# Side-chain changes in a nanobody against an AbiEi domain protein

The target was the AbiEi antitoxin C-terminal domain-containing protein from Trueperella.

Target sequence: MTLHIYQPQSLAEHHEARTLAGAGLMIDIGDIGYVGVDLCKTPESRAQLLAMRKPGKAFVRESALFIHTGWHTPQLQEQVDAVPASSIPGTDLTEVGGKFVTTLERTAIDLMANREDSVELLCLLVRAGTSVAAIEQRAYQLSTHGITRVREILTQLPRELGQPLSPSP

Starting nanobody, numbered sequentially along the chain: QVQLVESGGGLVQAGDSLRLSCAASGRTDDILVMGWFRQAPGKERERVASIFTRIGLTDYADSVKGRFTISRDNAKRTLYLQMNTLKPEDTAVYYCAALTVSLQRYWGQGTQVTVSS

Here is the predicted structure of the unmutated complex.
Amino acid sequence: MTLHIYQPQSLAEHHEARTLAGAGLMIDIGDIGYVGVDLCKTPESRAQLLAMRKPGKAFVRESALFIHTGWHTPQLQEQVDAVPASSIPGTDLTEVGGKFVTTLERTAIDLMANREDSVELLCLLVRAGTSVAAIEQRAYQLSTHGITRVREILTQLPRELGQPLSPSP
Amino acid sequence: QVQLVESGGGLVQAGDSLRLSCAASGRTDDILVMGWFRQAPGKERERVASIFTRIGLTDYADSVKGRFTISRDNAKRTLYLQMNTLKPEDTAVYYCAALTVSLQRYWGQGTQVTVSS
């Protein structure tokens, strides 16, 4: 299915689109325009969206997080995180909607190396289909920037991290 | 290490709005997720809404989507639940809850919400 991009044509339309994006009803994709949140419900649709800005690249860091989980930051509106696929080991890549994206594990590792709120983002990635154990296993195979700090954080986290808040008996 | 105190409950009419507050104190820097749960008489406690404390991602039970809004004031360490278009089915004791990065769970004492026809 082809994504429909809304491109405002007047100041009033720009204001309305920004208001809808602030309310969480649209996603602001910069100079490309806006897309309704209802059209970005799947990892495949989110990968297709980002490929409009960075075709032929592998998505990493915050862009991979958005593809896998749907969560986005202001940085997504300003910059799509994409690199040549050849710069990423094949074991760290997966295909989503025909686009290269770092795996859940590699995405978690890259975010943990660079962000203080990374434990919350790791929870989102676990809910999308990985585990602390899987992320840790991959972290011990890598020598990327910040990996020692990433490994230290991972050894301190409970294995069950990412489970939802449950009622007490 | 974490204390949670709810307020704002009361008796209201169907269709009314009510805002619950939860003040968090103690070692609140370790809190990962906060949420509201409710328990009606004779029923199991159920999740109403939750929010990640730093990234702000929210989640809602289907029965309250579009009517309830969870929010947090980071400066005041206060969690809110705005409840609009209240129904008699929303009658329950509402509990504030917090989950830490070490998976410790804390509960408030609860606040009663009663919605009359």

All structures and binding effects described here were predicted by computation, not measured in a laboratory.

## Design 1: L57V and V101M

The L57V/V101M variant was predicted to bind about as strongly as the starting nanobody. In the binder's CDR2, the shorter valine still reached target W71 and L124, as leucine had. In CDR3, V101 had only grazed target V119, P158 and L161, and methionine merely grazed P158 and L161. Binder W107 gained a contact with target P169, but the starting sequence remained the working design.

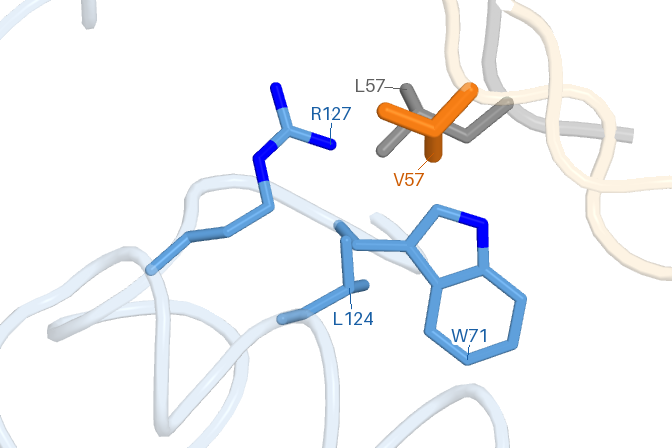
L57V is shown with the old side chain in gray, the new one in orange, and target W71, L124 and R127 in blue. Here and below, any dashes link polar atoms that lie close in one sampled model; a bond that most other predictions lack is treated as absent in the text.

## Design 2: T53S and I55V

With T53S and I55V, the modelled association with the target seemed to deteriorate. In CDR2, T53 had hydrogen-bonded to target E120, as had the backbone of I55, a residue that also lay against target W71, D117, L121 and L124. The variant could not be placed reliably. Each change removed a carbon, which may have loosened the fit around E120, and neither was kept.

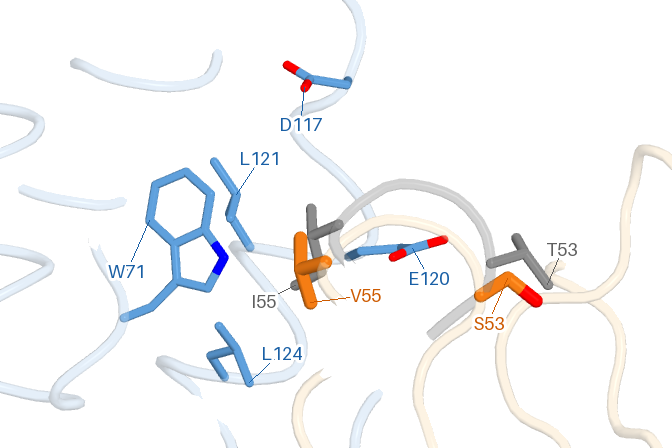
I55V and T53S are shown with target W71, D117, E120, L121 and L124.

## Design 3: F52L

Following F52L, the binder was predicted to bind far more weakly. The ring of this CDR2 residue had rested along a target helix, across E120, C123, L124 and R127. No dependable pose emerged with leucine, which suggested that hydrophobicity alone could not replace a broad, flat ring. The working design retained F52.

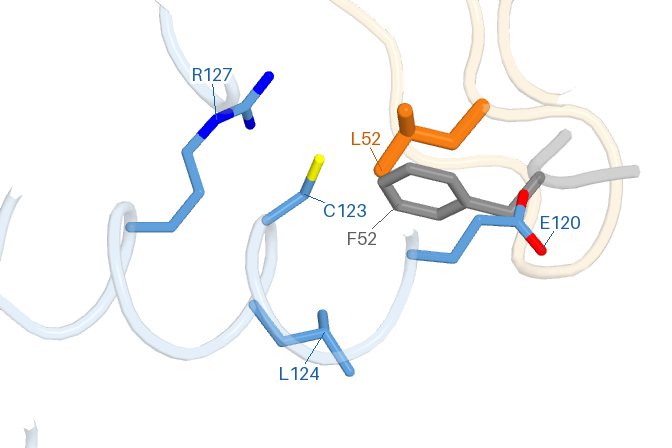
F52L is shown with target E120, C123, L124 and R127.

## Design 4: L103I

The binder bearing L103I was expected to stick to the target far worse than the working design. L103, in CDR3, had nestled against P158, E160 and L161 of a target loop, whereas the variant's placement was uncertain. Isoleucine is the same size but branches nearer the backbone, so shape probably mattered here. The change was dropped.

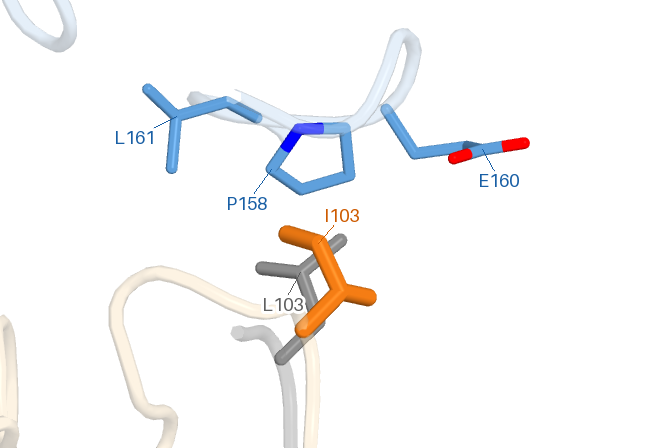
L103I is shown with target P158, E160 and L161.

## Design 5: G35P and L57F

With G35P and L57F, the binder appeared in the prediction to bind much less tightly. G35, in CDR1, had only brushed target L165, while binder L57 had touched target W71 and L124. The variant had no well-defined binding mode. Proline may have distorted the backbone, or phenylalanine may have crowded its neighbors; both were discarded.

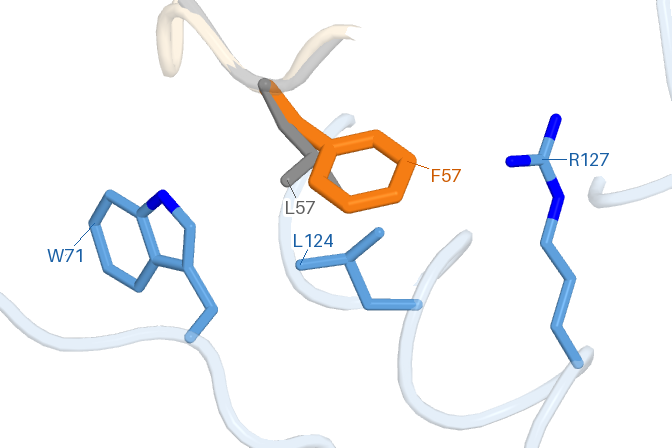
L57F is overlaid on the earlier design's pose, with target W71, L124 and R127.

## Design 6: F52Y, L57V and S102Q

Predicted engagement of the target by the F52Y/L57V/S102Q variant intensified. In CDR3, S102 had scarcely reached target P158, whereas the longer glutamine hydrogen-bonded to the backbone of target Q156. Other contacts shrank. Y52 kept target E120 and C123 but lost L124 and R127, V57 kept target L124 but lost W71, and binder V33 lost target L165.

The new hydrogen bond was a plausible source of the gain, although no variant isolated it. All three changes entered the working design.

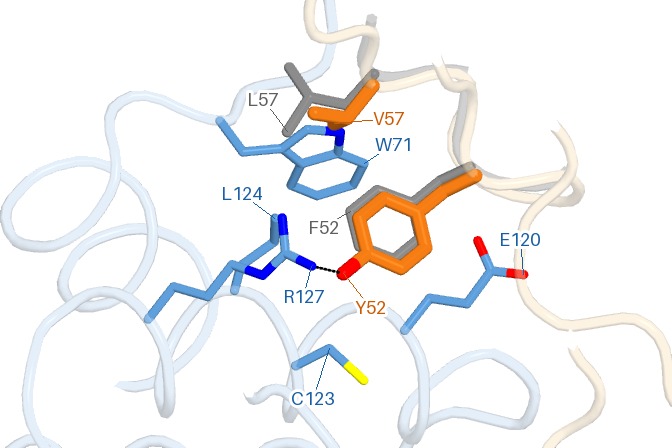
F52Y and L57V are shown with target W71, E120, C123, L124 and R127.

## Design 7: V57Q and L103F

The V57Q/L103F variant was predicted to bind far less strongly than the new working design. V57 had contacted target L124, and L103 had contacted target P158 and E160; the contacts of their replacements could not be established. A polar amide may have suited L124 poorly, or a rigid ring may have fitted the target loop badly. Neither change was kept.

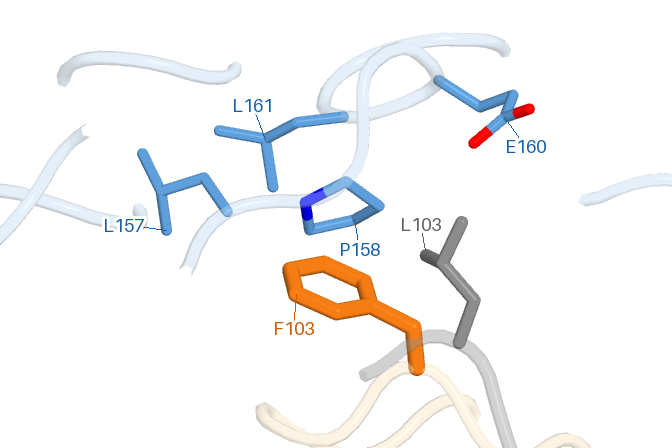
L103F is shown with target L157, P158, E160 and L161.

## Design 8: Y52K

With Y52K, the computed association seemed to deteriorate sharply. Tyrosine had lain against target E120 and C123. Lysine could in principle pair with the glutamate, but no trustworthy complex emerged. A flexible, charged chain was probably a poor substitute for a ring, particularly near the positive target R127, and the change was rejected.

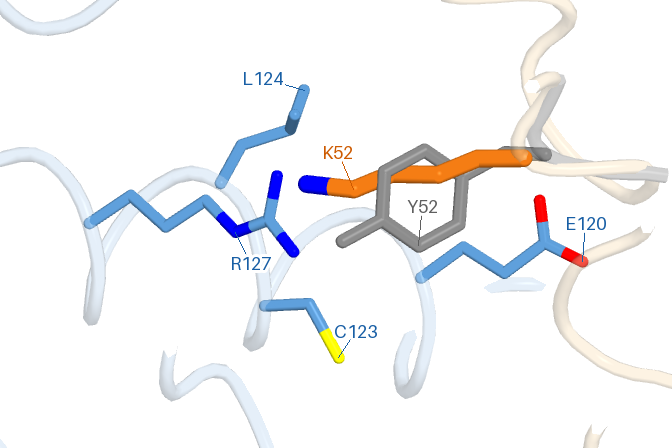
Y52K is overlaid on the earlier design's pose, with target E120, C123, L124 and R127.

## Design 9: Y52F and L103R

Following Y52F and L103R, the binder was modelled as binding far more weakly. Y52 had met target E120 and C123, and L103 had met target P158 and E160, but the variant's position was unresolved. Because phenylalanine had been accommodated in the starting nanobody, arginine was the likelier cause, despite its potential to pair with E160. Both changes were set aside.

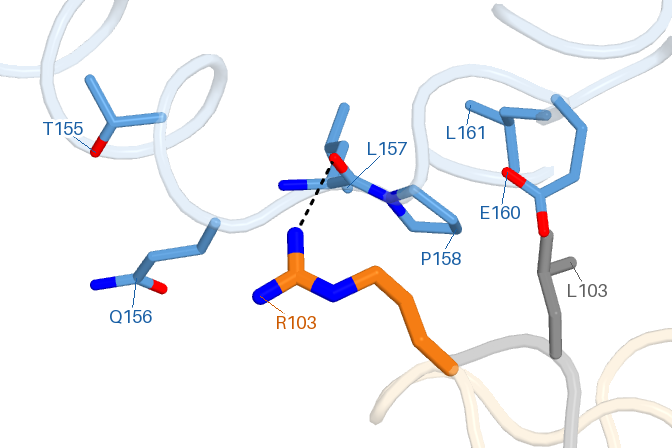
L103R is shown with target T155, Q156, L157, P158, E160 and L161.

## Design 10: Y52W, R54H and R105K

The binder bearing Y52W, R54H and R105K was predicted to stick far worse than the working design. Y52 and R54 had both touched target E120, with R54 also bonding to it through the backbone. R105, in CDR3, had skimmed target L165 through S168. Tryptophan may have been too bulky, but without a reliable structure the contacts could not explain the loss. None of the changes was retained.

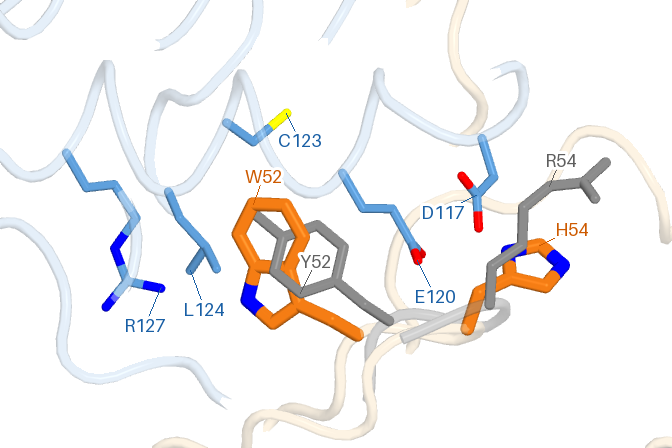
Y52W and R54H are shown with target D117, E120, C123, L124 and R127.

## Design 11: L32Y, L103V and R105K

With L32Y, L103V and R105K, the modelled binder appeared to bind much less tightly. L32, in CDR1, had leaned on target E120 and C123, L103 had leaned on target P158 and E160, and R105 had lightly touched the target's C-terminal tail. No clear arrangement replaced these contacts. Valine branches near the backbone like the isoleucine of design 4 and may have fitted poorly for the same reason, though the other changes could have contributed. All were dropped.

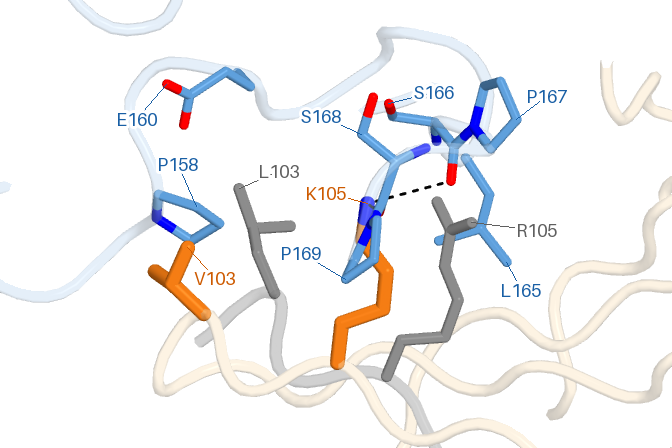
R105K and L103V are shown with target P158, E160 and L165 through P169.

## Design 12: Y52W, I55L and R105Y

Computed engagement of the target by the Y52W/I55L/R105Y variant waned greatly. I55 had fitted among target W71, E120, L121 and L124, with Y52 nearby on target E120 and C123, while R105 had made only glancing contact with the tail. The new contacts were uncertain. Enlarging the ring or moving the branch point may have disturbed the fit of CDR2, and the working design stayed as it was.

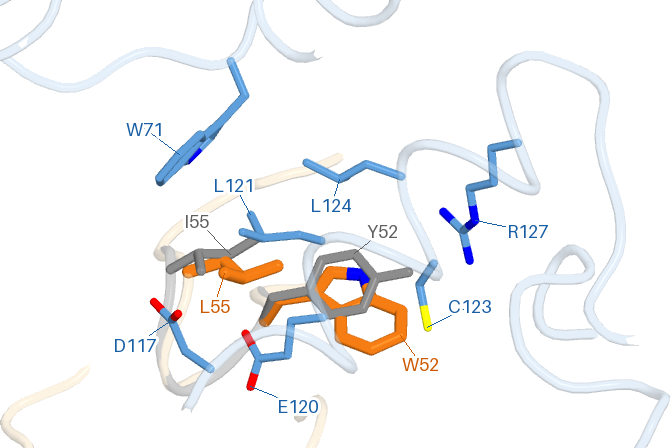
I55L and Y52W are overlaid on the earlier design's pose, with target W71, D117, E120, L121, C123, L124 and R127.

## Design 13: Y52H, T53L and L99I

The Y52H/T53L/L99I variant was expected to bind far less strongly. Y52 had touched target E120 and C123, T53 had hydrogen-bonded to E120, and L99, in CDR3, had rested on target L165. The variant could not be positioned with confidence. Leucine lacks threonine's hydroxyl, so loss of that bond was one possible cause. The changes were not carried forward.

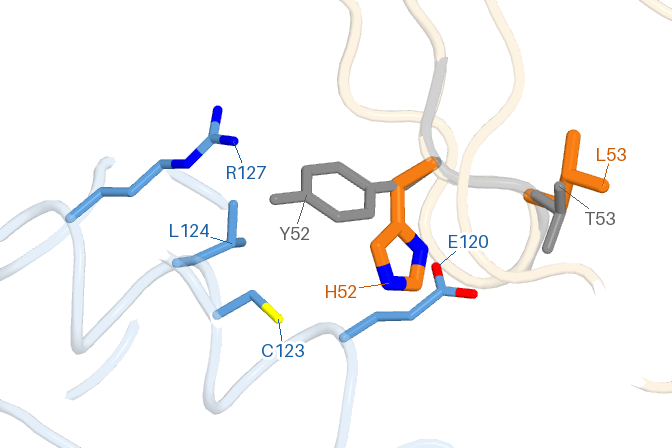
Y52H and T53L are overlaid on the earlier design's pose, with target E120, C123, L124 and R127.

## Design 14: L103Y

With L103Y, the predicted association seemed to deteriorate severely. Leucine's contacts with target P158 and E160 gave way to an ill-defined complex. Together with L103I, this single change suggested a site that accepted neither different branching nor a large ring. L103 was retained.

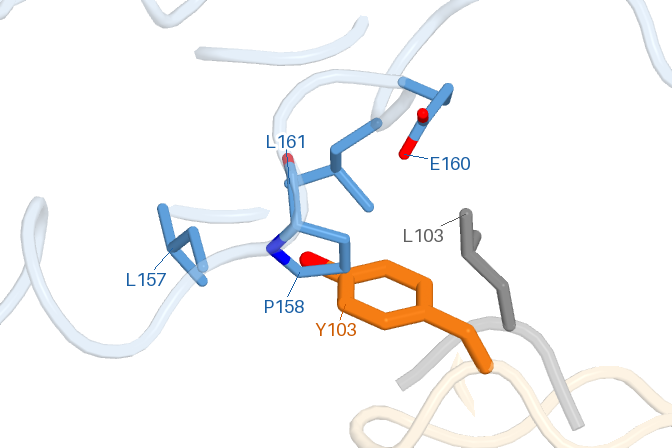
L103Y is overlaid on the earlier design's pose, with target L157, P158, E160 and L161.

## Design 15: L32D, Y52F and R54T

Following L32D, Y52F and R54T, the binder was predicted to bind much more weakly. All three replaced residues had touched target E120, and the variant found no convincing placement. Adding a negative charge while removing a positive one beside that glutamate may have been unfavorable, although the effects could not be separated. The set was discarded.

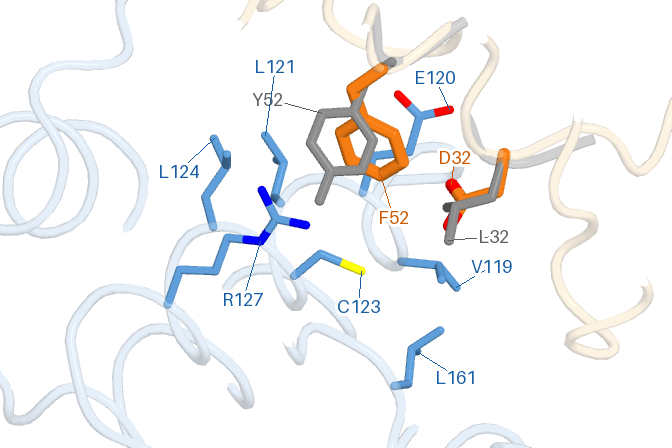
Y52F and L32D are overlaid on the earlier design's pose, with target V119, E120, L121, C123, L124, R127 and L161.

## Design 16: Y52R

The binder bearing Y52R was computed to stick far worse than the working design. Tyrosine had covered target E120 and C123, whereas arginine yielded no reliable geometry. As with lysine, a possible salt bridge to E120 apparently could not make up for the missing ring. The change was rejected.

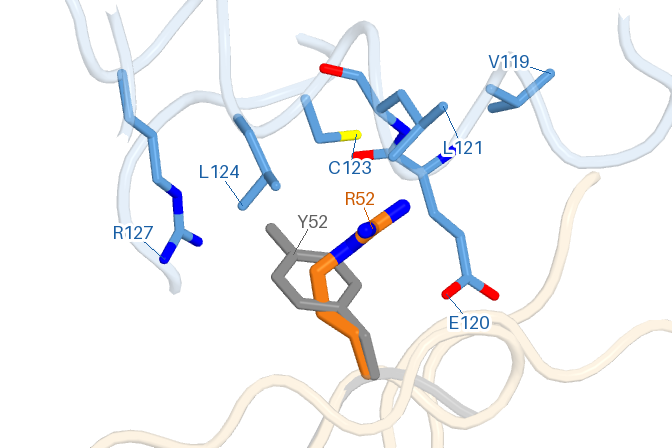
Y52R is overlaid on the earlier design's pose, with target V119, E120, L121, C123, L124 and R127.

## Design 17: L99F and V101M

With L99F and V101M, the binder appeared in the prediction to bind more tightly. F99 kept leucine's contact with target L165 while offering a broader surface. V101 had only grazed target V119, L157, P158 and L161, but the longer methionine settled against V119. Binder V33 regained target L165 and binder L103 regained target L161, although binder L32 lost target C123.

The larger hydrophobic side chains probably filled space between CDR3 and the target. V101M had brought no evident gain alongside L57V in design 1, and neither change could be credited alone here. Both entered the working design.

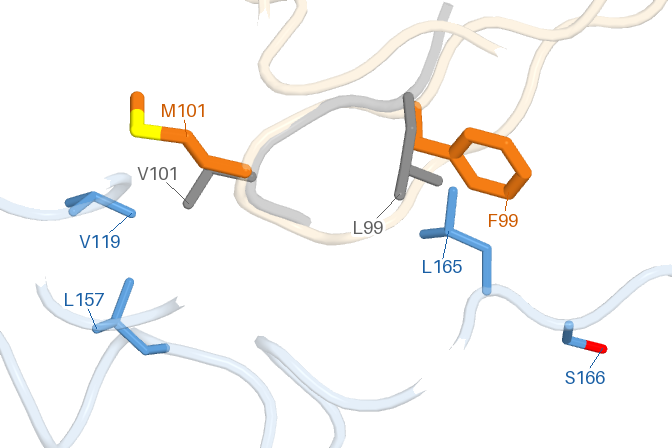
V101M and L99F are shown with target V119, L157, L165 and S166.

## Design 18: Y52F

Modelled engagement of the target by the Y52F variant intensified. Phenylalanine kept tyrosine's contacts with target E120 and C123 and recovered those with L124 and R127. Because only a hydroxyl was removed, that polar group had probably kept the ring from lying fully along the helix. This suggested that design 6 had gained despite F52Y, and that designs 9 and 15 had suffered from their other changes. Y52F was kept.

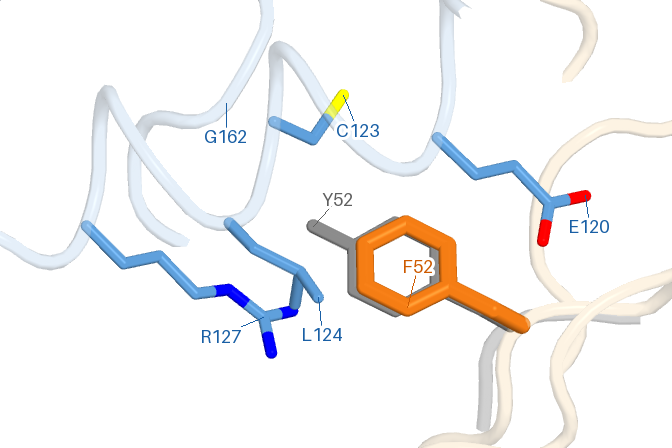
Y52F is shown with target E120, C123, L124, R127 and G162.

## The resulting nanobody

Design 18 was the best overall, differing from the start by L57V, L99F, V101M and S102Q. It was predicted to bind far better than the starting nanobody, with moderate confidence in the modelled interface.

Final sequence: QVQLVESGGGLVQAGDSLRLSCAASGRTDDILVMGWFRQAPGKERERVASIFTRIGVTDYADSVKGRFTISRDNAKRTLYLQMNTLKPEDTAVYYCAAFTMQLQRYWGQGTQVTVSS

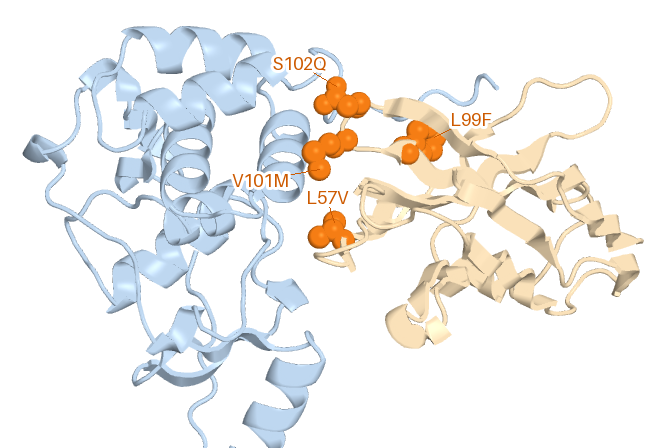
The whole final complex is shown with the target in pale blue, the binder in pale orange, and side chains that differ from the start as orange spheres.

## What the predictions favored

Against the target helix bearing E120, the predictions favored phenylalanine at binder position 52. Tyrosine was tolerated, while leucine, lysine and arginine were each strongly disfavored. Target E120 was held by hydrogen bonds from binder T53 and the backbones of R54 and I55, with hydrophobic binder residues L32, I55 and V57 covering the surrounding surface. Every design that altered position 32, 53, 54 or 55 fared worse, though none tested one alone.

In CDR3, the predictions favored leucine at 103 against target P158, E160 and L161. They also favored, as parts of combined changes, large hydrophobic residues at 99 and 101 against target L165 and V119, and a glutamine at 102 that reached the backbone of target Q156. The target's tail, L165 through P169, was further held by hydrogen bonds from binder R105 and by contacts from binder V33, F37, R45 and W107; these last four were never varied.

The clearest changes to avoid were a positive charge or loss of the ring at 52, and replacement of leucine at 103, even by its isomer. Overall, the predictions favored preserving those close fits and the hydrogen bonds to target E120 while extending CDR3 side chains that had barely reached the target.